# Fitting a minibinder to a hydrophobic patch among charges

A surface that mixes oily and charged side chains poses an awkward problem. A binder has to cover the hydrophobic parts closely without stripping water from charges it cannot pair. This site on a DUF5104 domain-containing protein from Flavobacterium is such a surface, with helices and strands that set phenylalanine, isoleucine and methionine beside lysine, arginine and glutamate.

Target sequence: MKILKTLFILAFLTFLSCKKEDKSFETPEKVAAHTFEVLKNIDKKTNEEFLQEVMTYQELKDLANNPNAKLGEIVKSKFESVSQKAFTDTSIRDFNDIKETGKTYNIDWSSITFSEFKHLVIEFDNMKGLRVETYFKNKDGQIYFVKSQSFYDGKGYRIVKLAEIVPKR

Starting minibinder, 87 residues: MSELFFELLKQAAELVKEEDGIDLDFDENTDDSELDEVLGIVKKLSKKSSIKELKKLVIAAKFILFFEQFDPVDEDEVEEVIKDFDK

Here is the predicted structure of the unmutated complex.
Amino acid sequence: MKILKTLFILAFLTFLSCKKEDKSFETPEKVAAHTFEVLKNIDKKTNEEFLQEVMTYQELKDLANNPNAKLGEIVKSKFESVSQKAFTDTSIRDFNDIKETGKTYNIDWSSITFSEFKHLVIEFDNMKGLRVETYFKNKDGQIYFVKSQSFYDGKGYRIVKLAEIVPKR
Amino acid sequence: MSELFFELLKQAAELVKEEDGIDLDFDENTDDSELDEVLGIVKKLSKKSSIKELKKLVIAAKFILFFEQFDPVDEDEVEEVIKDFDK
């Protein structure tokens, strides 16, 4: 009886703590590697699972209001002007657009292989941003890339937008 | 790519061509990685043009690129940013 109650309590506490995920990456390479893994598994993701791969509205607001970040007023104003509904709806639309584009190009997501990445670090108004192009090869040999935008959140680059599949020329 | 960013980068390329004779080749179909190279060249050549004008273009380009995928900016927003950083 006592040991069984202890096991239930431990299982419950473990379940509560499993929701903490660190999706901030220290380097552009880690952002690209993570992005590739998201794409490789994209057929198996729900809307809710994809929304965990990008910055949430609450994370954006927390960053805008973080006094230690010392963000400029332009960045704060842009972050404050975004509605929660529009931000979340856009992230879901981006997810569905990736899948629709994959169907258009006959991309076999589970079979893709990593090719390369390109990146640009941009600092504006006391905030660091990162753009990454993650290149991958479809099973038919055609190379595509996905664009991402990330913001530095104090721990690393947190992806805020993951969208637009583009064929490599 | 924002139309405003593209127009500002064209103006910077024209300044570079006039000041240094370097022809920076790009258009609306040029991908972001190639445009980043053009921007890098403009920054390297900033010492040969009016520092104030090149600084405005660099600030505008950074603003446009920083928000491009998140919340694209328009011409009025860029003008406000340039005024703020100019003073």

Every structure and change in binding described here comes from computation, with nothing measured at the bench. Each variant is made from the parent, the best design so far, and its swaps carry forward only if it ranks higher.

## Gln69 to Val

Q: Imagine the parent with only Gln69 changed to Val. How would its affinity compare?

A: Predicted affinity is lower. In a binder loop, Gln69 brushes a polar stretch of the target that includes Arg131, Gln149 and Lys161. With valine, the binder has no reliable placement. A short, branched hydrocarbon may be a poor match for those neighbors.

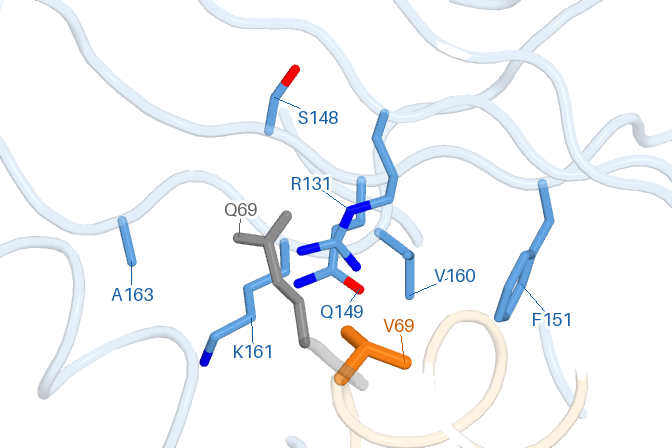
Gln69 to Val, with the old side chain gray, the new one orange, and target residues including Arg131, Gln149 and Lys161 blue. Each close-up shows one of several predicted models, with close polar atoms joined by dashes; the description keeps to bonds found in a majority of the models.

## Phe66 to Asn

Q: Does the Phe66 to Asn variant still hold the target as well?

A: Yes, about as well, by prediction. Phe66, in binder helix 3, lies against target Ile122, Phe124, Met127 and Phe151. Asparagine makes no lasting contact and the binder sits differently, so the tie may reflect an alternative arrangement.

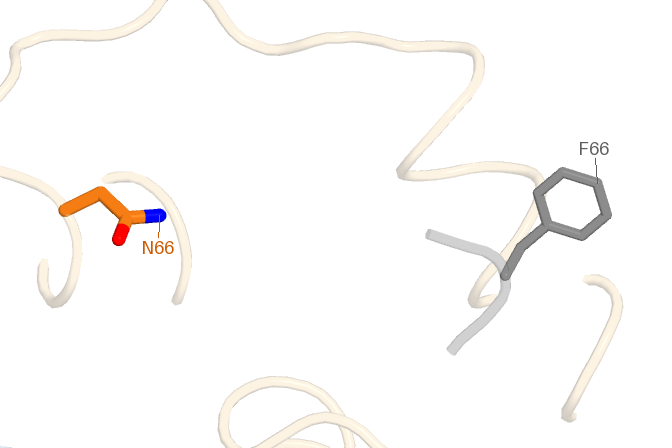
Phe66 to Asn, with the old binder laid onto the new pose.

## Asn29 to Glu and Phe66 to Lys

Q: Do Asn29 to Glu and Phe66 to Lys tend to improve or spoil binding?

A: They are predicted to do neither. Binder loop position 29 stays free of the target, while Lys66 gives up the phenylalanine's hydrophobic contacts. The binder again adopts another pose, and these contacts do not explain why it fares as well.

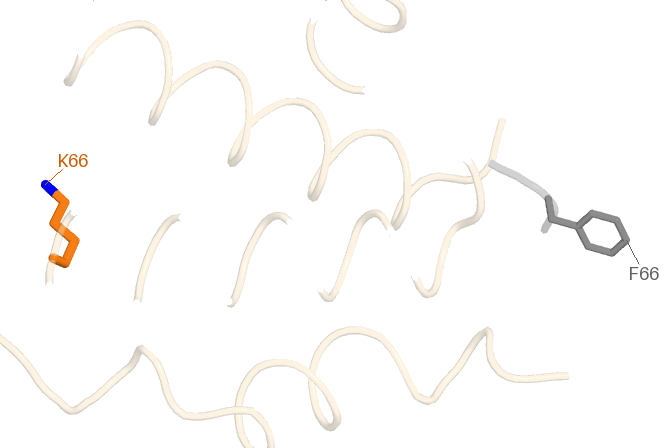
Phe66 to Lys, with the old binder superimposed on the new pose.

## Asn29 to Ile

Q: Does Asn29 to Ile strengthen the binder's hold?

A: No, modelled binding stays roughly where it is. Isoleucine reaches target Leu120, whereas asparagine has no regular partner. The pairing is chemically reasonable but apparently adds little.

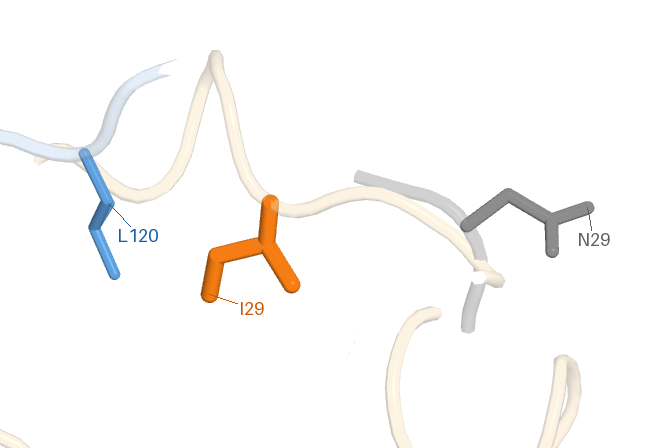
Asn29 to Ile beside target Leu120, with the old binder laid onto the new pose.

## Lys62 to His and Phe66 to Leu

Q: Would Lys62 to His with Phe66 to Leu be expected to raise or lower binding?

A: Lower it, the prediction suggests. In binder helix 3, Lys62 grazes target Ile122, Glu123 and Phe124, next to the patch under Phe66. The variant cannot be placed with confidence. Leucine may cover that patch less well than a ring, but either swap could be responsible.

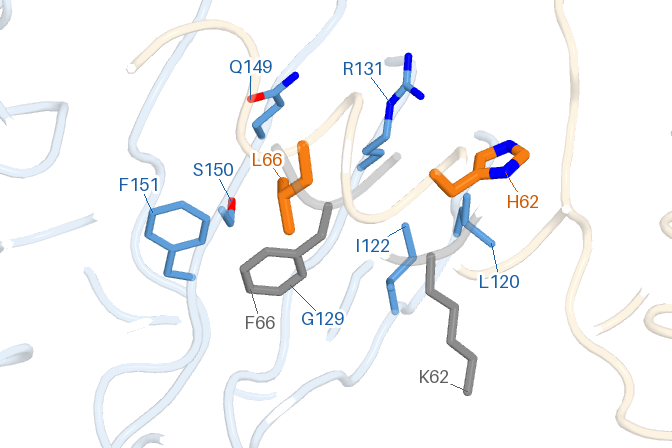
Lys62 to His and Phe66 to Leu, with target residues including Ile122, Arg131 and Phe151.

## Phe66 to Asp

Q: Suppose the only change is Phe66 to Asp. How would affinity compare?

A: Computed affinity falls, and no dependable pose emerges. A carboxylate would be costly to bury against target Ile122 and Phe124. Since asparagine and lysine both tie with the parent, the negative charge is a likelier cause than loss of the ring alone.

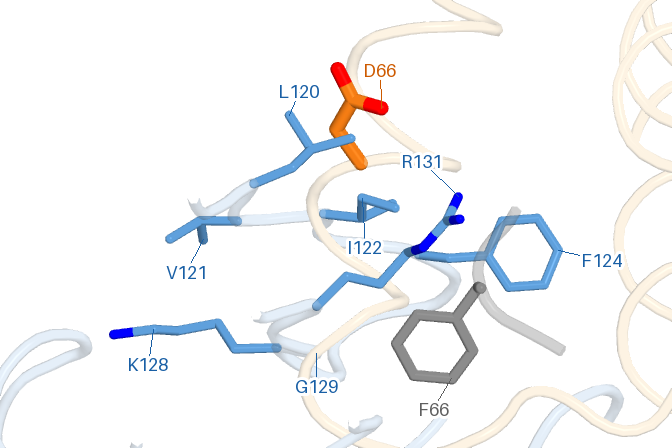
Phe66 to Asp laid onto the earlier pose, near target Ile122, Phe124 and Arg131.

## Asp36 to Asn and Phe63 to Ile

Q: With Asp36 to Asn and Phe63 to Ile, does the binder hold on as before?

A: No, it is predicted to hold less well. Asp36 in binder helix 2 rests on target Leu120, while Phe63 in helix 3 spans target Ile74 and Phe124. Isoleucine may not bridge that gap, though the variant's pose is uncertain and neither swap is tested alone.

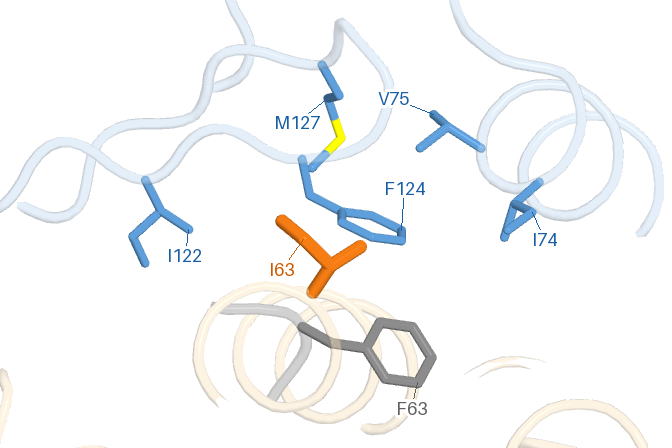
Phe63 to Ile, with target residues including Ile74, Val75 and Phe124.

## Gln69 to Arg

Q: Does Gln69 to Arg tend to help or harm binding?

A: It seems to do neither in the model. The pose shifts, and arginine lies along target Arg131, Lys147 and Gln149, hydrogen bonding to the backbone of target Ser148. Repulsion from Arg131 may cancel the benefit of this closer fit.

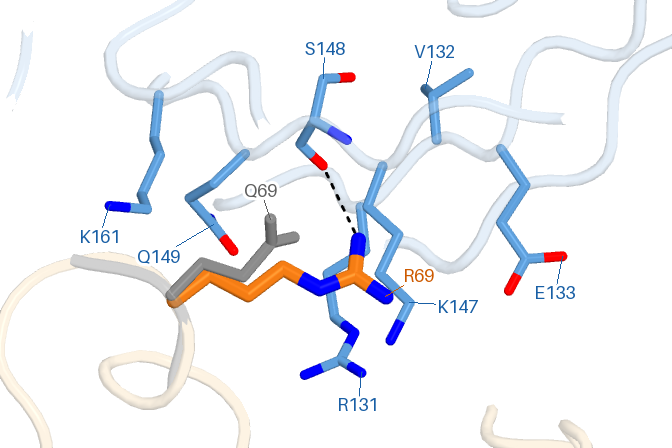
Gln69 to Arg among target Arg131, Lys147, Ser148 and Gln149.

## Leu65 to Trp

Q: Does Leu65 to Trp tighten the binder's grip?

A: Yes, predicted binding is far stronger, and this variant becomes the parent. Leu65 in binder helix 3 touches target Ile122. Tryptophan instead lies against target Arg131, with a backbone hydrogen bond between them. An indole offers a broad face to arginine, which plausibly explains the gain.

Nearby, binder Lys62 settles against target Phe124, and binder Phe66 adds contact with target Glu123 and a backbone hydrogen bond to target Gln149. Binder Glu68 loses its salt bridge to Arg131.

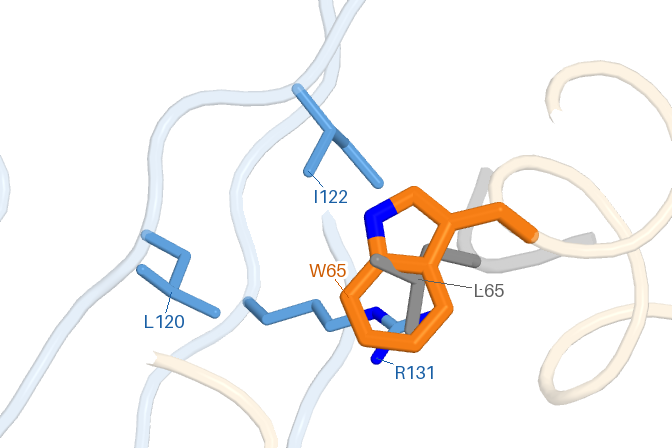
Leu65 to Trp beside target Leu120, Ile122 and Arg131.

## Phe63 to Asp and Glu77 to Lys

Q: Would Phe63 to Asp with Glu77 to Lys raise or lower binding?

A: Lower it sharply, according to the prediction. Asp63 trades packing against target Ile74 and Phe124 for a salt bridge to target Lys78. In binder helix 4, the charge reversal at 77 breaks an existing bridge to that lysine, and Val81 leaves Ile74. The new ion pair probably cannot repay these losses, though each swap's share is unknown.

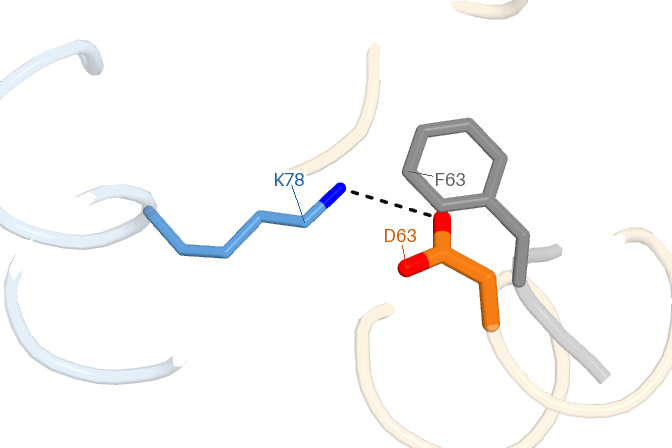
Phe63 to Asp near target Lys78, with the old binder laid onto the new pose.

## Lys43 to Asn and Phe66 to Met

Q: Picture the parent with Lys43 to Asn and Phe66 to Met. How would its affinity compare?

A: Predicted affinity is higher, so both swaps join Trp65 in the parent. In binder helix 2, Lys43 has no stable partner, but Asn43 meets target Ile122, as binder Leu39 and Lys62 now do. Met66 still covers target Ile122, Phe124, Met127 and Phe151, although the backbone hydrogen bond to target Gln149 goes. Binder Asp32 moves its salt bridge from target Arg131 to Lys147.

A flexible methionine and one less charge may let the helices close around Ile122, but the credit belongs to the pair.

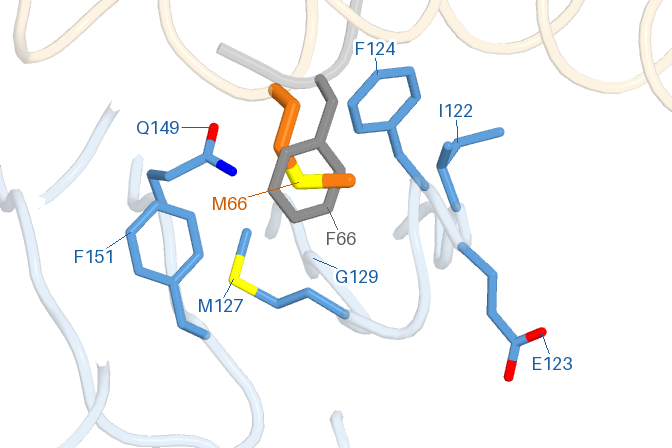
Phe66 to Met, with target residues including Ile122, Phe124, Met127 and Phe151.

## Asp32 to Glu and Asp71 to Gly

Q: Does a variant with Asp32 to Glu and Asp71 to Gly hold on as well as its parent?

A: Yes, its computed hold is about the same. Glu32 in binder helix 2 keeps the bridge to target Lys147. In the binder loop, Gly71 gives up contact with target Val82 and a salt bridge to target Lys78. Gains elsewhere, including a bridge from binder Glu68 to target Arg131, may compensate.

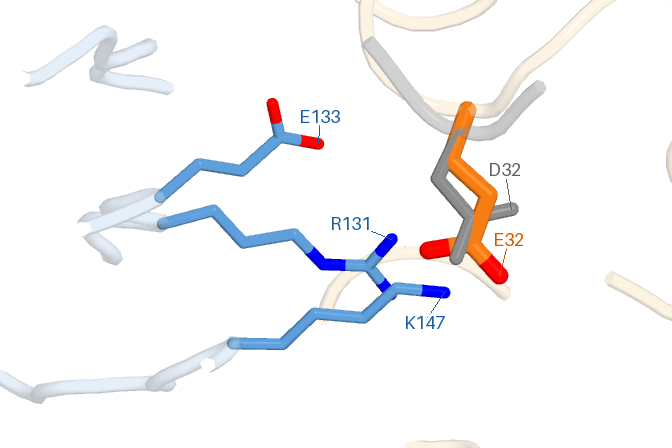
Asp32 to Glu near target Arg131, Glu133 and Lys147.

## Asp71 to Pro and Pro72 to Tyr

Q: Do Asp71 to Pro and Pro72 to Tyr tend to improve or spoil binding?

A: They are predicted to spoil it. Pro71 touches target Val82 and Thr90 but cannot pair with target Lys78, while Tyr72 retains the backbone hydrogen bond to that lysine. Binder Leu39 and Asn43 leave target Ile122. The glycine variant tolerates losing the same salt bridge, so a reshaped loop may be the greater problem.

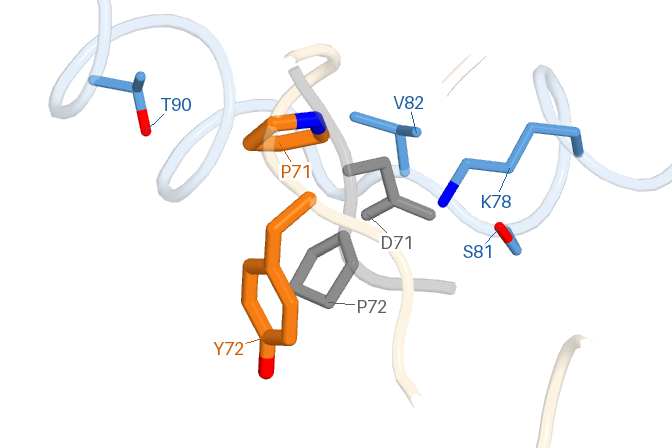
Asp71 to Pro and Pro72 to Tyr, with target Lys78, Ser81, Val82 and Thr90.

## Asp32 to Glu

Q: Does Asp32 to Glu alone strengthen the hold?

A: No, expected binding is roughly unchanged. Either acid pairs with target Lys147 and sits near the like charge of target Glu164, so the extra length seems to offer little.

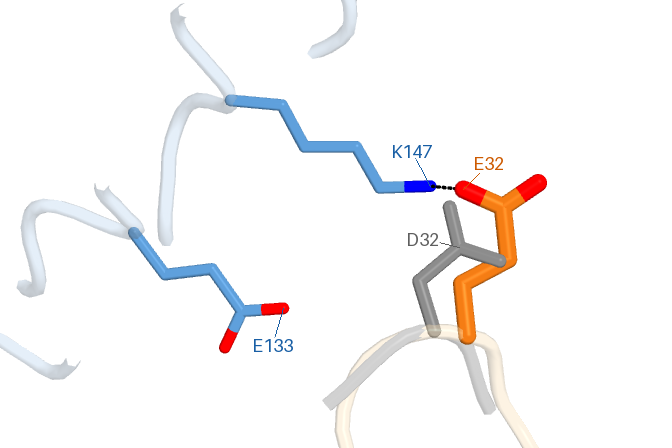
Asp32 to Glu beside target Glu133 and Lys147.

## Phe63 to Arg and Met66 to Trp

Q: Should Phe63 to Arg with Met66 to Trp raise or lower binding?

A: Predicted binding drops a long way. Arg63 only skims target Ile74 and Phe124, where phenylalanine fits closely. Trp66 keeps most of methionine's partners, but binder Leu39, Asn43 and Lys62 lose their packing against target Ile122. Charge on an oily surface, excess bulk, or both could be responsible.

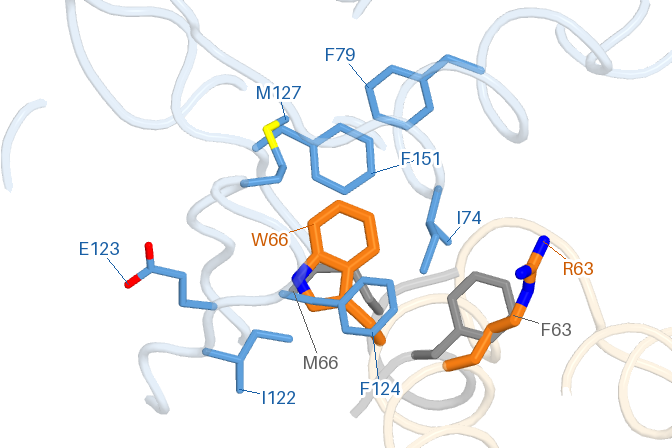
Phe63 to Arg and Met66 to Trp, with target residues including Ile74, Ile122 and Phe124.

## Met66 to Val and Asp71 to Trp

Q: Imagine making Met66 to Val and Asp71 to Trp together. Where would affinity stand?

A: Far below the parent's, as modelled. The shorter Val66 reaches target Ile122 and Phe124 but no longer Met127 or Phe151. Trp71 spreads over target Leu60, Phe79, Phe87 and Phe151, giving up the bridge to target Lys78. The pose shifts, and binder Leu39 and Asn43 leave Ile122. The new ring's contacts may come at the expense of the wider fit, though the swaps cannot be separated.

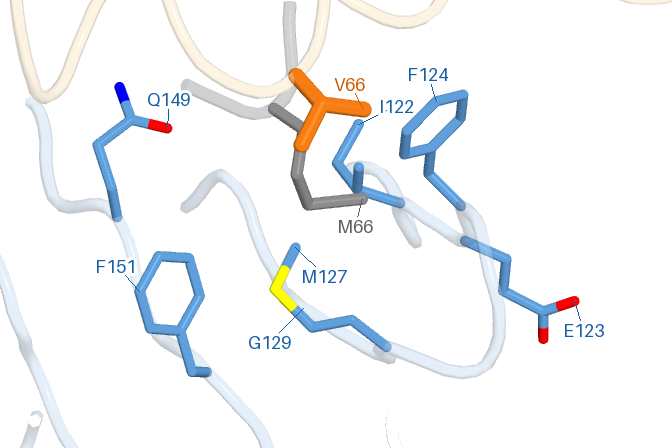
Met66 to Val, with target residues including Ile122, Phe124, Met127 and Phe151.

## Ile59 to Val

Q: Does the Ile59 to Val variant keep its hold?

A: Yes, it is predicted to hold about as well, so the parent stays. Either side chain in binder helix 3 only grazes target Phe124, which is probably why trimming a carbon matters little.

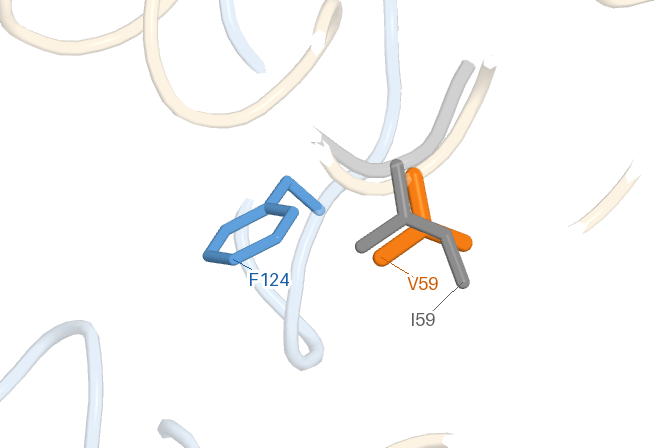
Ile59 to Val beside target Phe124.

## What this target wants from a binder

The best design overall carries Lys43 to Asn, Leu65 to Trp and Phe66 to Met. Its predicted binding is far better than the start's, and its interface is modelled with confidence.

Final sequence: MSELFFELLKQAAELVKEEDGIDLDFDENTDDSELDEVLGIVNKLSKKSSIKELKKLVIAAKFIWMFEQFDPVDEDEVEEVIKDFDK

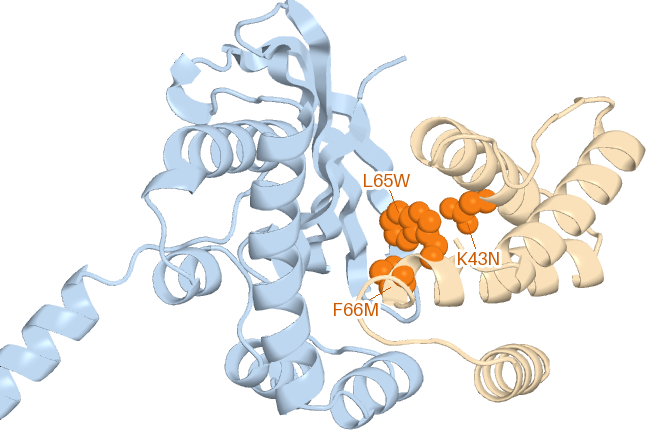
The final complex, with the target pale blue, the binder pale orange, and side chains that differ from the start as orange spheres.

The predictions favor a broad hydrophobic face on binder helix 3. The clearest preference is tryptophan at 65, which in the final design covers target Leu120, Ile122 and Arg131. Phenylalanine at 63 links target Ile74 and Phe124, and every variant replacing it fares worse, though always alongside another swap. Flexible methionine at 66 and neutral asparagine at 43 are favored together around target Ile122. Binder Phe67 and Phe70, never varied, extend the aromatic surface to target Phe79 and Phe151.

Around that core, binder acids meet target lysines: position 32 pairs with Lys147, and positions 71 and 77 with Lys78. Either acid serves at 32, and the bridge from 71 appears dispensable. At binder position 69, long polar side chains fare better than valine, while the swaps tried at 29 and 59 change little.

The predictions argue against aspartate at 66 and, less directly because the swaps come in pairs, against charge at 63, valine or tryptophan at 66, and moving the loop's proline from 72 to 71. Overall, they favor keeping target Ile74, Ile122 and Phe124 covered together, with an aromatic face against target Arg131.